# An antibody Fv against an integrase SAM-like N-terminal domain

The target is an integrase SAM-like N-terminal domain-containing protein from Gammaproteobacteria: MPRSPFLESVRLELRTKRYSIRTEKSYLFWIKSYILFNDKKHPEQMGNQEVERFLNHLAVNKQVSSATQNQALCALIFYIAM

The starting Fv, with its heavy chain (HC) and light chain (LC) each numbered sequentially: VH: EVQLVESGGGLVKPGGSLKLSCTASGFKFISYGMSWVRQTPEKRLEWVAFININGNKIYYPDTVKGRFTISRDNAENTLYLQMSSLKSEDTAIYYCARVRHGIMNYWGLGTTLTVSS VL: DIQMTQSPSSLSASLGGRVTITCKASQDIGIGLAWYQHKPGKGPRLLIHYTGHLFPGIPSRFSGSGSGRDYSFSISNLEPEDVATYYCLQWDNQNSFGAGTKLELK

The two are predicted to dock like this:
């Protein structure tokens, strides 16, 4: 896939703040999954409803653990706070 | 560092008009939505307007709808609030705020509007 | 519209102490709850978003929790700079603020 300028900006921020490579891969995975779940809608045009729908999808449709759901939320919060 | 500087506040008689400005620096202005929020003399915070990054989604609460107009000039990194048909209830400190995902994460210092006879 | 009932309206506490402020929403707002600090002459400062997540640069003595309609915010190890008014904000559907809690030191 072509590189997203948005995802590359997130990668750069994670490296600037000295996150581990494992955390970087995890956060980028969750942020990309979130964007794809929302039909590649631009992140600046999404809000709390998109976050809650994605988390509910993980819990109900993918049946992830609460720990995994929280991991996804932490990744989203990182990019939202950028 | 993120900086938001409001200006244009003052004293206006009821029924009057005033335009507020907010100049942004230290971040990519076109990447964020923007809001106006006011603090009343009773110290309540009230959201009054939102505009998205390209201006194609704009929202107001019923209390100001039809009287206030939010706009932005992305080339000048400036947010505006045009206020008309002003009432004494509009007396407040007006803040601009940077928005990401619906949350106001940085705010200016405010500019004061007083609507009084 | 979602109404936020914040309590108490004011608090007086000792330096080094702990305080707790609550907000109750008129309907379920999920994770869409934030807490702000406001001092005269300054703009509001975001402390906590997504119910319990500290905004970057905010000390860990601030904390938040809650779910559904019931949310709380605490400050431990109170310092003089914590004298301020505190507001909850829901942004699950538009924006609604609590009425504020004025914190003073004894």
């Amino acid at each position: 896939m072509p590189r997203s300028p948005f995802l590359e900006s997130v990668r750069l921020e994670l490296r600037t703040k000295r996150y581990s490579i494992r955390t970087e891969k995890s956060y980028l995975f969750w942020i990309k999954s979130y964007i794809l779940f929302n039909d590649k809608k631009h992140p600046e045009q999404m809000g709390n409803q998109e976050v809650e729908r994605f988390l509910n999808h993980l819990a109900v449709n993918k049946q992830v653990s609460s720990a995994t759901q929280n991991q996804a939320l932490c990744a989203l919060i990182f990019y939202i706070a950028m | 560092e993120v900086q938001l500087v409001e200006s244009g506040g003052g004293l206006v008689k009821p029924g009057g008009s005033l335009k507020l400005s907010c100049t942004a620096s230290g971040f990519k202005f076109i990447s964020y939505g923007m809001s106006w929020v006011r603090q009343t003399p009773e110290k309540r915070l009230e959201w009054v307007a939102f505009i998205n990054i390209n201006g194609n989604k704009i929202y107001y609460p019923d209390t100001v709808k039809g009287r206030f107009t939010i706009s932005r000039d992305n080339a000048e990194n400036t947010l505006y609030l045009q206020m008309s048909s002003l009432k004494s209830e509009d007396t407040a400190i007006y803040y601009c705020a940077r928005v990401r995902h619906g949350i106001m994460n940085y705010w200016g210092l405010g500019t004061t509007l007083t609507v009084s006879s | 519209d979602i109404q936020m009932t914040q309590s108490p309206s004011s608090l007086s506490a000792s330096l080094g102490g702990r305080v707790t402020i609550t907000c109750k929403a008129s309907q379920d707002i999920g994770i869409g709850l934030a807490w702000y600090q406001h001092k005269p002459g300054k703009g509001p400062r975001l402390l906590i978003h997504y119910t319990g997540h500290l905004f970057p640069g905010i000390p860990s003595r601030f904390s938040g929790s809650g779910s559904g309609r019931d949310y709380s915010f605490s400050i431990s190890n109170l310092e003089p700079e914590d004298v301020a008014t505190y507001y909850c904000l829901q942004w699950d559907n538009q924006n609604s603020f609590g009425a504020g809690t004025k914190l003073e030191l004894k």

All structures and binding effects here, however plausible, are computed predictions rather than measurements.

## The LC loops

What happens when the starting design takes the LC mutations Gly30 to Arg, Ile31 to His, His53 to Val and Asp92 to Tyr? Gly30 grazes target Glu52, while Ile31 packs against it and hydrogen-bonds to it through the binder's backbone. His53 rests on target Ile77, and Asp92 hydrogen-bonds to target Asn48 but lies near the like charge of Glu52.

The variant is predicted to bind more weakly, so the starting design remains the template. No reliable bound structure emerges, and the loss cannot be traced to any one mutation.

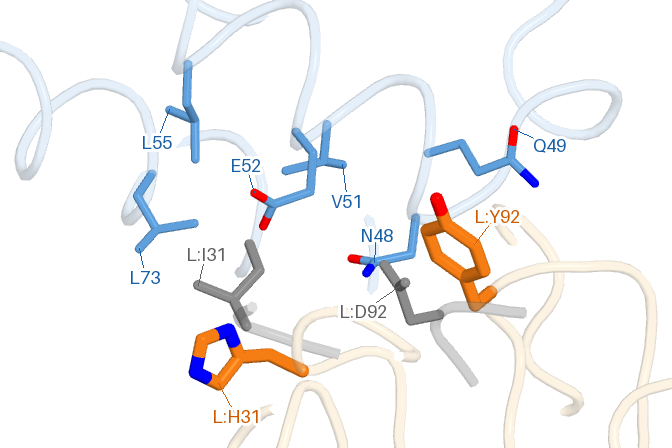
LC Asp92 to Tyr and Ile31 to His near target Asn48, Glu52 and Leu55, with old side chains gray, new ones orange and target residues blue. Here and below, any dashes link polar atoms that lie close in one sampled model; some don't hold up in repeat predictions, and the text doesn't count them.

How does the template respond to LC Gly32 to Ala, His53 to Phe, Trp91 to Tyr and Asp92 to Lys? Gly32 brushes target Asn48 and Glu52, Trp91 packs on Asn48, and His53 and Asp92 sit as before.

The result is a large predicted gain, and all four mutations enter the template. Phe53 spreads across target Leu73, Cys74 and Ile77, Lys92 forms a salt bridge with Glu52, and Ala32 and Tyr91 keep their predecessors' contacts. At target Glu44, HC Ser31 gains a hydrogen bond as HC Arg100 loses a salt bridge. Fuller cover of a hydrophobic patch and a switch from repulsion to attraction probably both help, though neither is tested alone.

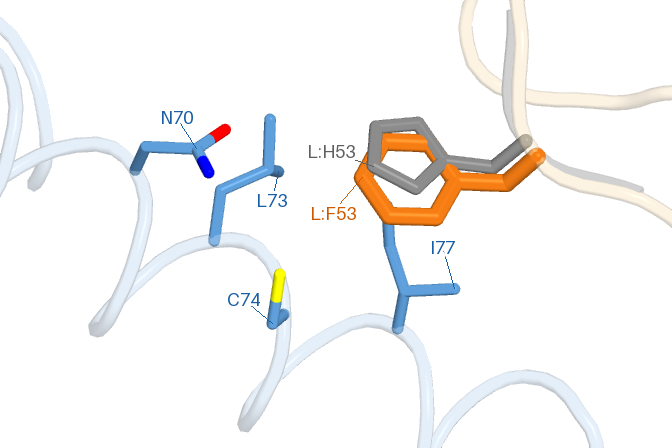
LC His53 to Phe beside target Leu73, Cys74 and Ile77.

## HC CDR3 and the surrounding loops

HC Gly102, in CDR3, makes no lasting contact with the target. What does mutating Gly102 to Asp do?

This mutation is computed to be favorable and joins the template. Asp102 packs against target Gly47 and hydrogen-bonds to the backbone of Asn48, while LC Tyr50 gains contact with target Val51. A short carboxylate seems well suited to accepting a bond from an exposed backbone NH near the start of a helix.

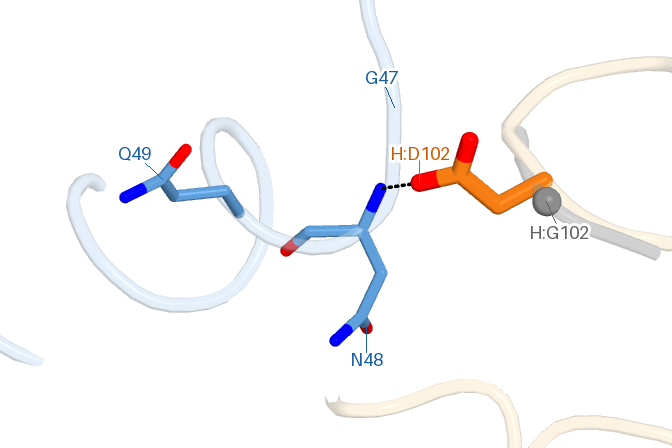
HC Gly102 to Asp beside target Gly47, Asn48 and Gln49.

What follows from HC Tyr32 to Leu, Asn54 to Ser and Ile103 to Pro, together with LC Ile29 to Leu? The old residues only skim the target, at Met82, Gln45, Ile80 and Glu52 respectively.

Binding is predicted to be weaker, and the template stays. Leu32 grazes target Glu44, and the other three make no steady contact. HC Arg100 regains its salt bridge to Glu44 but leaves target Ile80, and the HC Ser31 bond to Glu44 and LC Tyr50 contact with Val51 disappear. These peripheral residues may help position their neighbors.

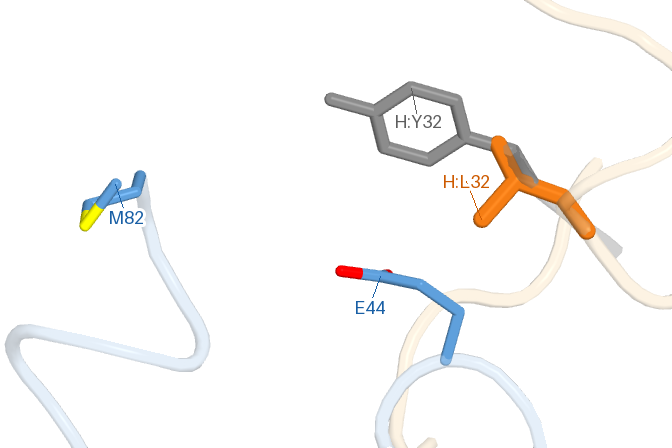
HC Tyr32 to Leu near target Glu44 and Met82.

HC Asp102 holds the backbone of target Asn48, and LC Phe53 covers target Leu73, Cys74 and Ile77. How do Asp102 to Tyr and Phe53 to Leu fare together?

They bring a large predicted loss and are dropped. The model finds no dependable placement for the Fv. Tyrosine may be too bulky to replace the carboxylate, and leucine may cover less of the patch, but their effects cannot be separated.

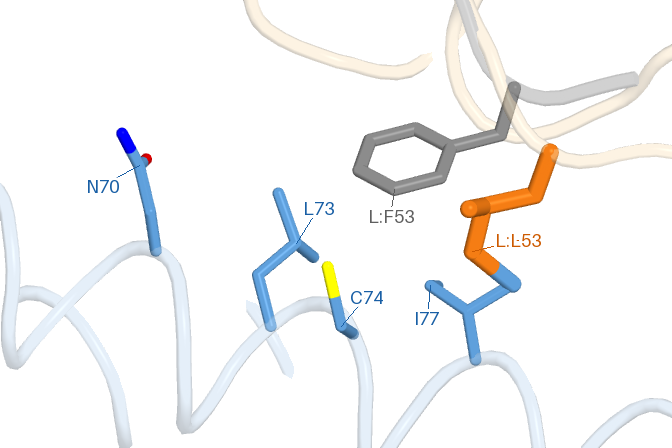
LC Phe53 to Leu beside target Leu73, Cys74 and Ile77.

What about HC Ser31 to Asn, Arg100 to Trp and Asp102 to Thr, with LC Phe53 to Lys? In the same order, the old residues bond to target Glu44, pack on Ile80, bond to the Asn48 backbone and cover the Leu73 patch.

The set is computed to be strongly unfavorable and is not kept. The binding geometry is uncertain, so any explanation is tentative, but removing the carboxylate and putting a charge on a hydrophobic patch could both be costly.

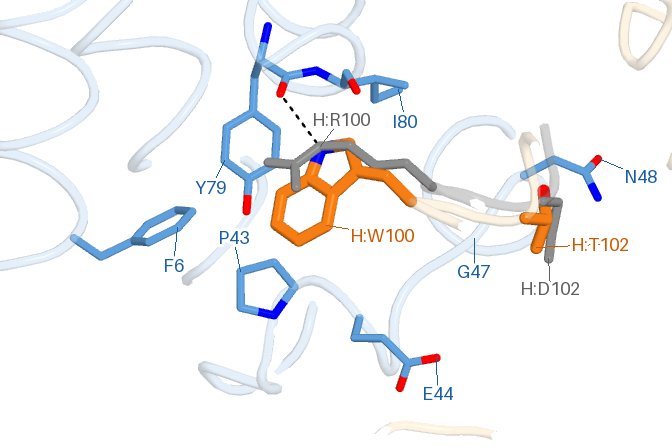
HC Arg100 to Trp and Asp102 to Thr near target Gly47, Asn48, Tyr79 and Ile80.

## The surface around target Asn48 and Ile80

LC Phe53 lies on the Leu73 patch, and LC Tyr91 packs against target Asn48. What is the effect of Phe53 to Arg with Tyr91 to Arg?

This variant is predicted to bind far more weakly, leaving the template unchanged. Arg53 hydrogen-bonds to target Asn70 and still touches Leu73 and Ile77, but loses Cys74. Arg91 trades packing for a bond from its own backbone to Asn48. The new polar contacts apparently do not repay the loss of the aromatic rings.

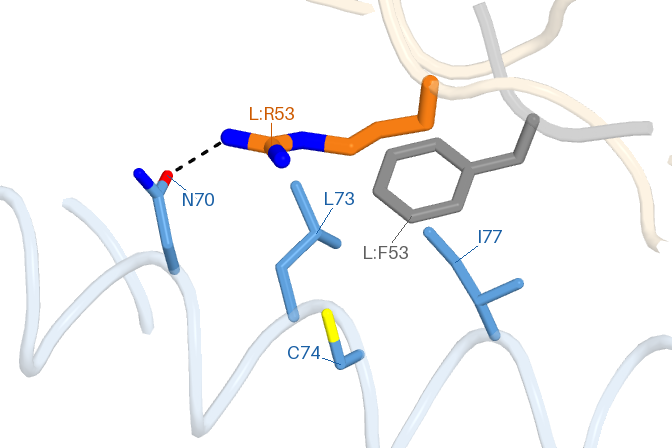
LC Phe53 to Arg beside target Asn70, Leu73, Cys74 and Ile77.

How do HC Ser31 to Thr, Lys57 to Arg, Arg100 to Trp and Asp102 to Arg affect binding? Ser31 bonds to target Glu44, Lys57 sits near the like charge of target Lys41, Arg100 packs on Ile80, and Asp102 bonds to the Asn48 backbone.

A large loss is predicted, with no trustworthy model of the complex, and the variant is set aside. Arginine cannot accept a hydrogen bond as Asp102 does, which is one plausible cause among several.

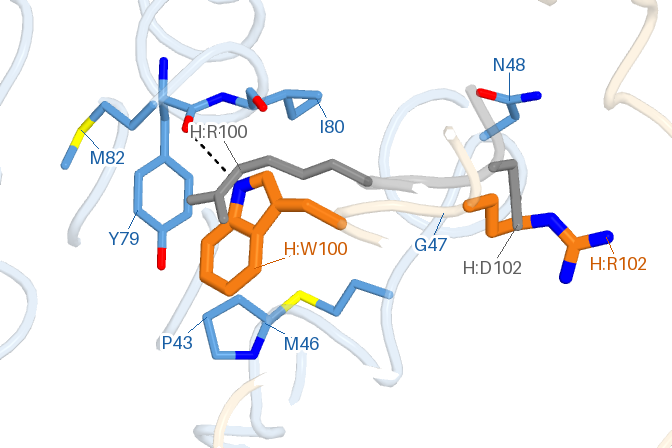
HC Arg100 to Trp and Asp102 to Arg near target Gly47, Asn48, Tyr79 and Ile80.

HC His101 packs among target Tyr34, Met46, Gly47, Tyr79 and Ile80, hydrogen-bonding to both tyrosines and the Met46 backbone. What does His101 to Phe do?

On its own, it is computed to be highly unfavorable, so histidine stays. Phe101 keeps the packing and even reaches target Val51, but makes none of the hydrogen bonds. The pocket evidently needs the ring nitrogens as well as the ring's shape.

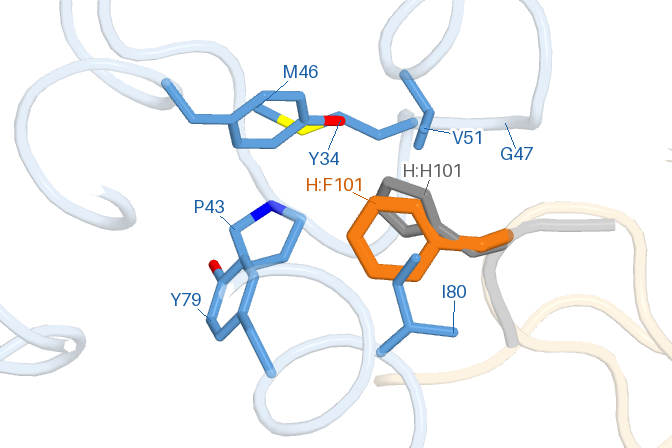
HC His101 to Phe among target Tyr34, Met46, Gly47, Tyr79 and Ile80.

What comes of HC Asn54 to Asp with LC Ala32 to Lys? Asn54 lightly touches target Gln45, and Ala32 brushes target Asn48 and Glu52.

The pair gives a large predicted loss and is discarded. No convincing complex is modelled. Lysine might crowd a space that fits glycine or alanine, or aspartate might be repelled by target Glu44, but no contacts are available to settle this.

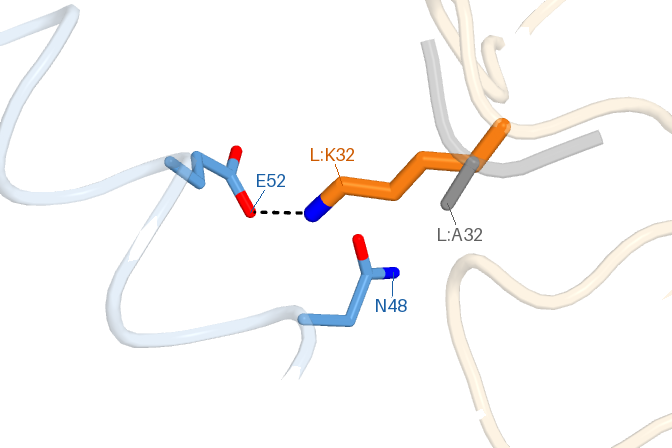
LC Ala32 to Lys near target Asn48 and Glu52.

LC Tyr50 packs against target Val51, Ile77 and Ile80. How does Tyr50 to Arg fare?

Predicted binding is much weaker, and the template keeps tyrosine. The Fv has no well-defined placement. A flexible, charged side chain is probably a poor substitute for a flat ring against these aliphatic residues.

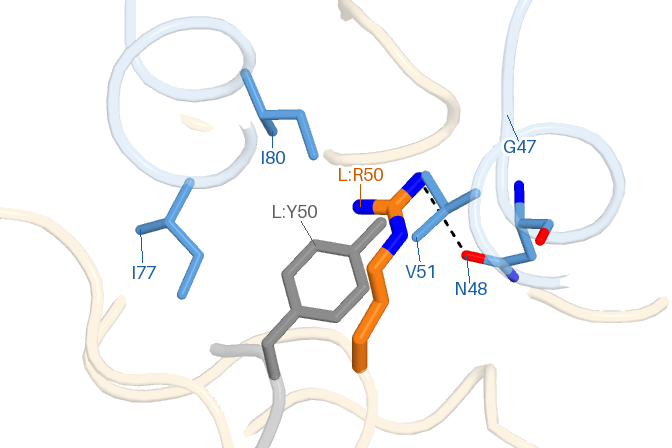
LC Tyr50 to Arg near target Val51, Ile77 and Ile80.

## The target's C-terminal end and the LC contacts

What happens with HC Arg98 to Gln and Arg100 to Ser? Arg98 just reaches target Met82, while Arg100 packs on Ile80.

The two are computed to be unfavorable and are not carried forward. Gln98 makes no steady contact, and Ser100 bonds to the Ile80 backbone in place of packing. HC His101 loses its bond to the target's Met46 backbone, and LC Tyr50 leaves Val51. The shorter side chains may let CDR3 settle less snugly.

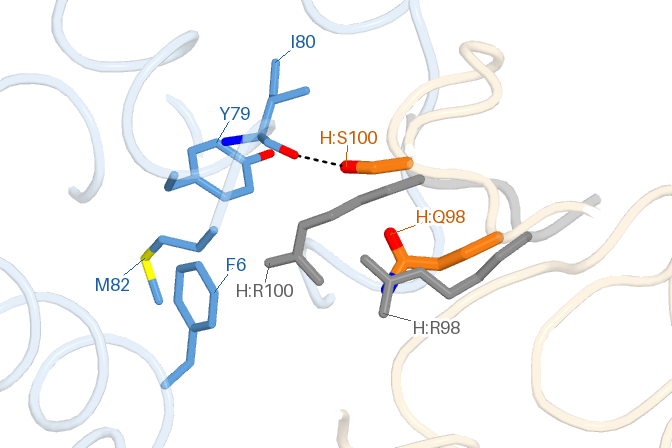
HC Arg100 to Ser and Arg98 to Gln near target Tyr79, Ile80 and Met82.

How does the template take HC Tyr32 to Trp with LC Ile31 to Leu, Tyr50 to Arg and Lys92 to Tyr? Tyr32 skims target Met82, Ile31 now packs on Leu73, Tyr50 covers Val51, Ile77 and Ile80, and Lys92 pairs with Glu52.

The predicted loss is large, and the variant is dropped. Trp32 still skims Met82, Leu31 loses steady contact, Arg50 packs only on Leu73, and Tyr92 merely brushes Asn48 and Glu52. Arg50, damaging by itself, could explain much of this, and the missing salt bridge may add to it.

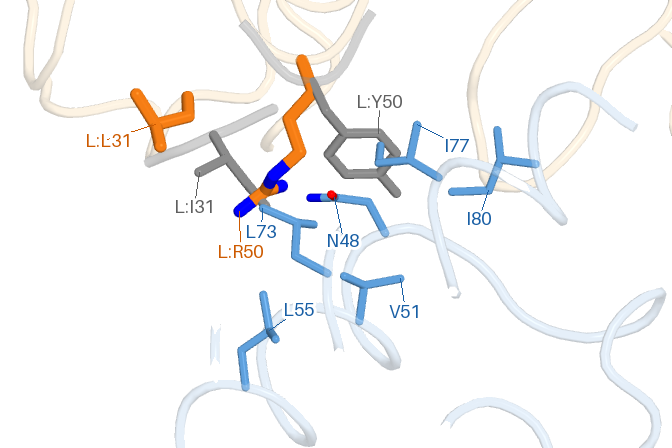
LC Tyr50 to Arg and Ile31 to Leu near target Val51, Leu73, Ile77 and Ile80.

What results from HC Lys57 to Arg, Arg100 to Tyr and Ile103 to Val, plus LC Lys92 to His? Lys57 lies near target Lys41, Arg100 packs on Ile80, Ile103 grazes it, and Lys92 forms the Glu52 salt bridge.

This combination is predicted to bind more weakly and is not adopted. Tyr100 keeps Ile80 and bonds to target Tyr79, but Val103 loses contact and Arg57 retains the repulsion. His92 offers Glu52 only a hydrogen bond, which is likely worth less than the charge pair.

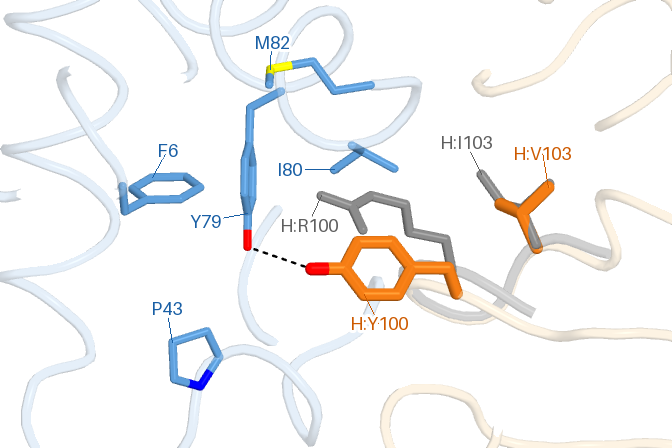
HC Arg100 to Tyr and Ile103 to Val near target Tyr79, Ile80 and Met82.

LC Tyr91 packs on target Asn48. What does Tyr91 to Arg do alone?

It is computed to be unfavorable, so tyrosine remains. Arg91 hardly reaches Asn48, and HC His101 loses its bond to the Met46 backbone, although CDR3 gains some contacts elsewhere. A ring seems to suit this site better. The loss is smaller than when LC Phe53 also becomes arginine, suggesting that mutation carries its own cost.

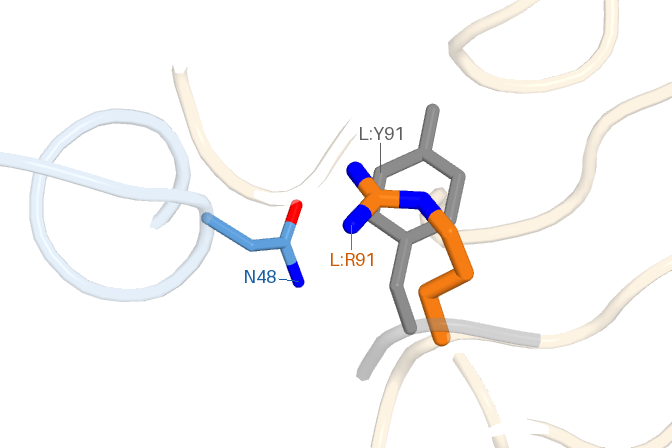
LC Tyr91 to Arg beside target Asn48.

What is the effect of LC Ile31 to Leu with LC Thr51 to Ile? Ile31 packs on target Leu73, while Thr51 has no steady target contact.

The variant is predicted to bind more tightly and becomes the template. Leu31 only grazes target Leu55 and Leu73, and Ile51 makes no lasting contact, so the contacts do not explain the gain. Leu31 also appeared in a losing variant, though there it accompanied the damaging Arg50.

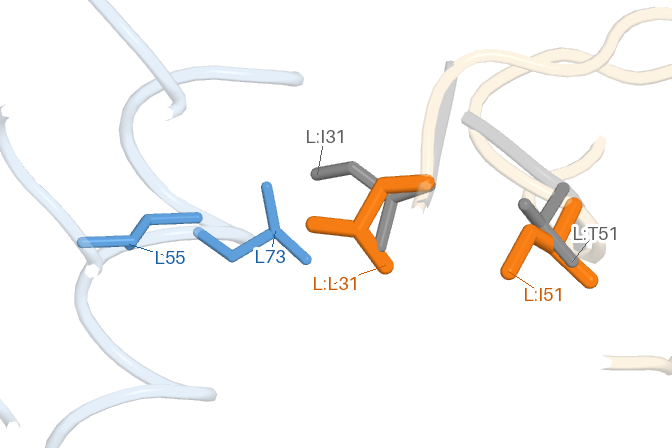
LC Ile31 to Leu and Thr51 to Ile near target Leu55 and Leu73.

## The whole interface

This last template is the best design overall, predicted to bind far more tightly than the start, with a confidently modelled interface. It carries HC Gly102 to Asp and LC Ile31 to Leu, Gly32 to Ala, Thr51 to Ile, His53 to Phe, Trp91 to Tyr and Asp92 to Lys.

Its sequence is: VH: EVQLVESGGGLVKPGGSLKLSCTASGFKFISYGMSWVRQTPEKRLEWVAFININGNKIYYPDTVKGRFTISRDNAENTLYLQMSSLKSEDTAIYYCARVRHDIMNYWGLGTTLTVSS VL: DIQMTQSPSSLSASLGGRVTITCKASQDIGLALAWYQHKPGKGPRLLIHYIGFLFPGIPSRFSGSGSGRDYSFSISNLEPEDVATYYCLQYKNQNSFGAGTKLELK

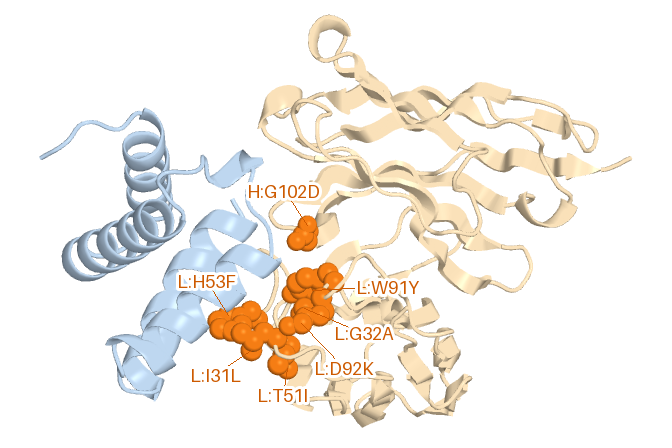
The final complex, with the target pale blue, the binder pale orange and side chains that differ from the start as orange spheres.

The predictions favor a polar anchor flanked by aromatic packing. HC His101 supplies a hydrogen-bonding ring for the pocket by target Tyr34 and Tyr79, and HC Asp102 a short acceptor for the Asn48 backbone. LC Tyr50 and Phe53 lay rings over the hydrophobic surface of target Val51, Leu73, Cys74, Ile77 and Ile80, while LC Tyr91 packs on Asn48. On evidence from combined mutations, the predictions also favor lysine at LC 92 opposite target Glu52, the long arginine at HC 100 beside Ile80, and a small residue at LC 32.

They disfavor arginine in place of the LC aromatic rings, a nonpolar ring at HC 101 and, less certainly, replacing HC Asp102 or giving up the salt bridge to target Glu52.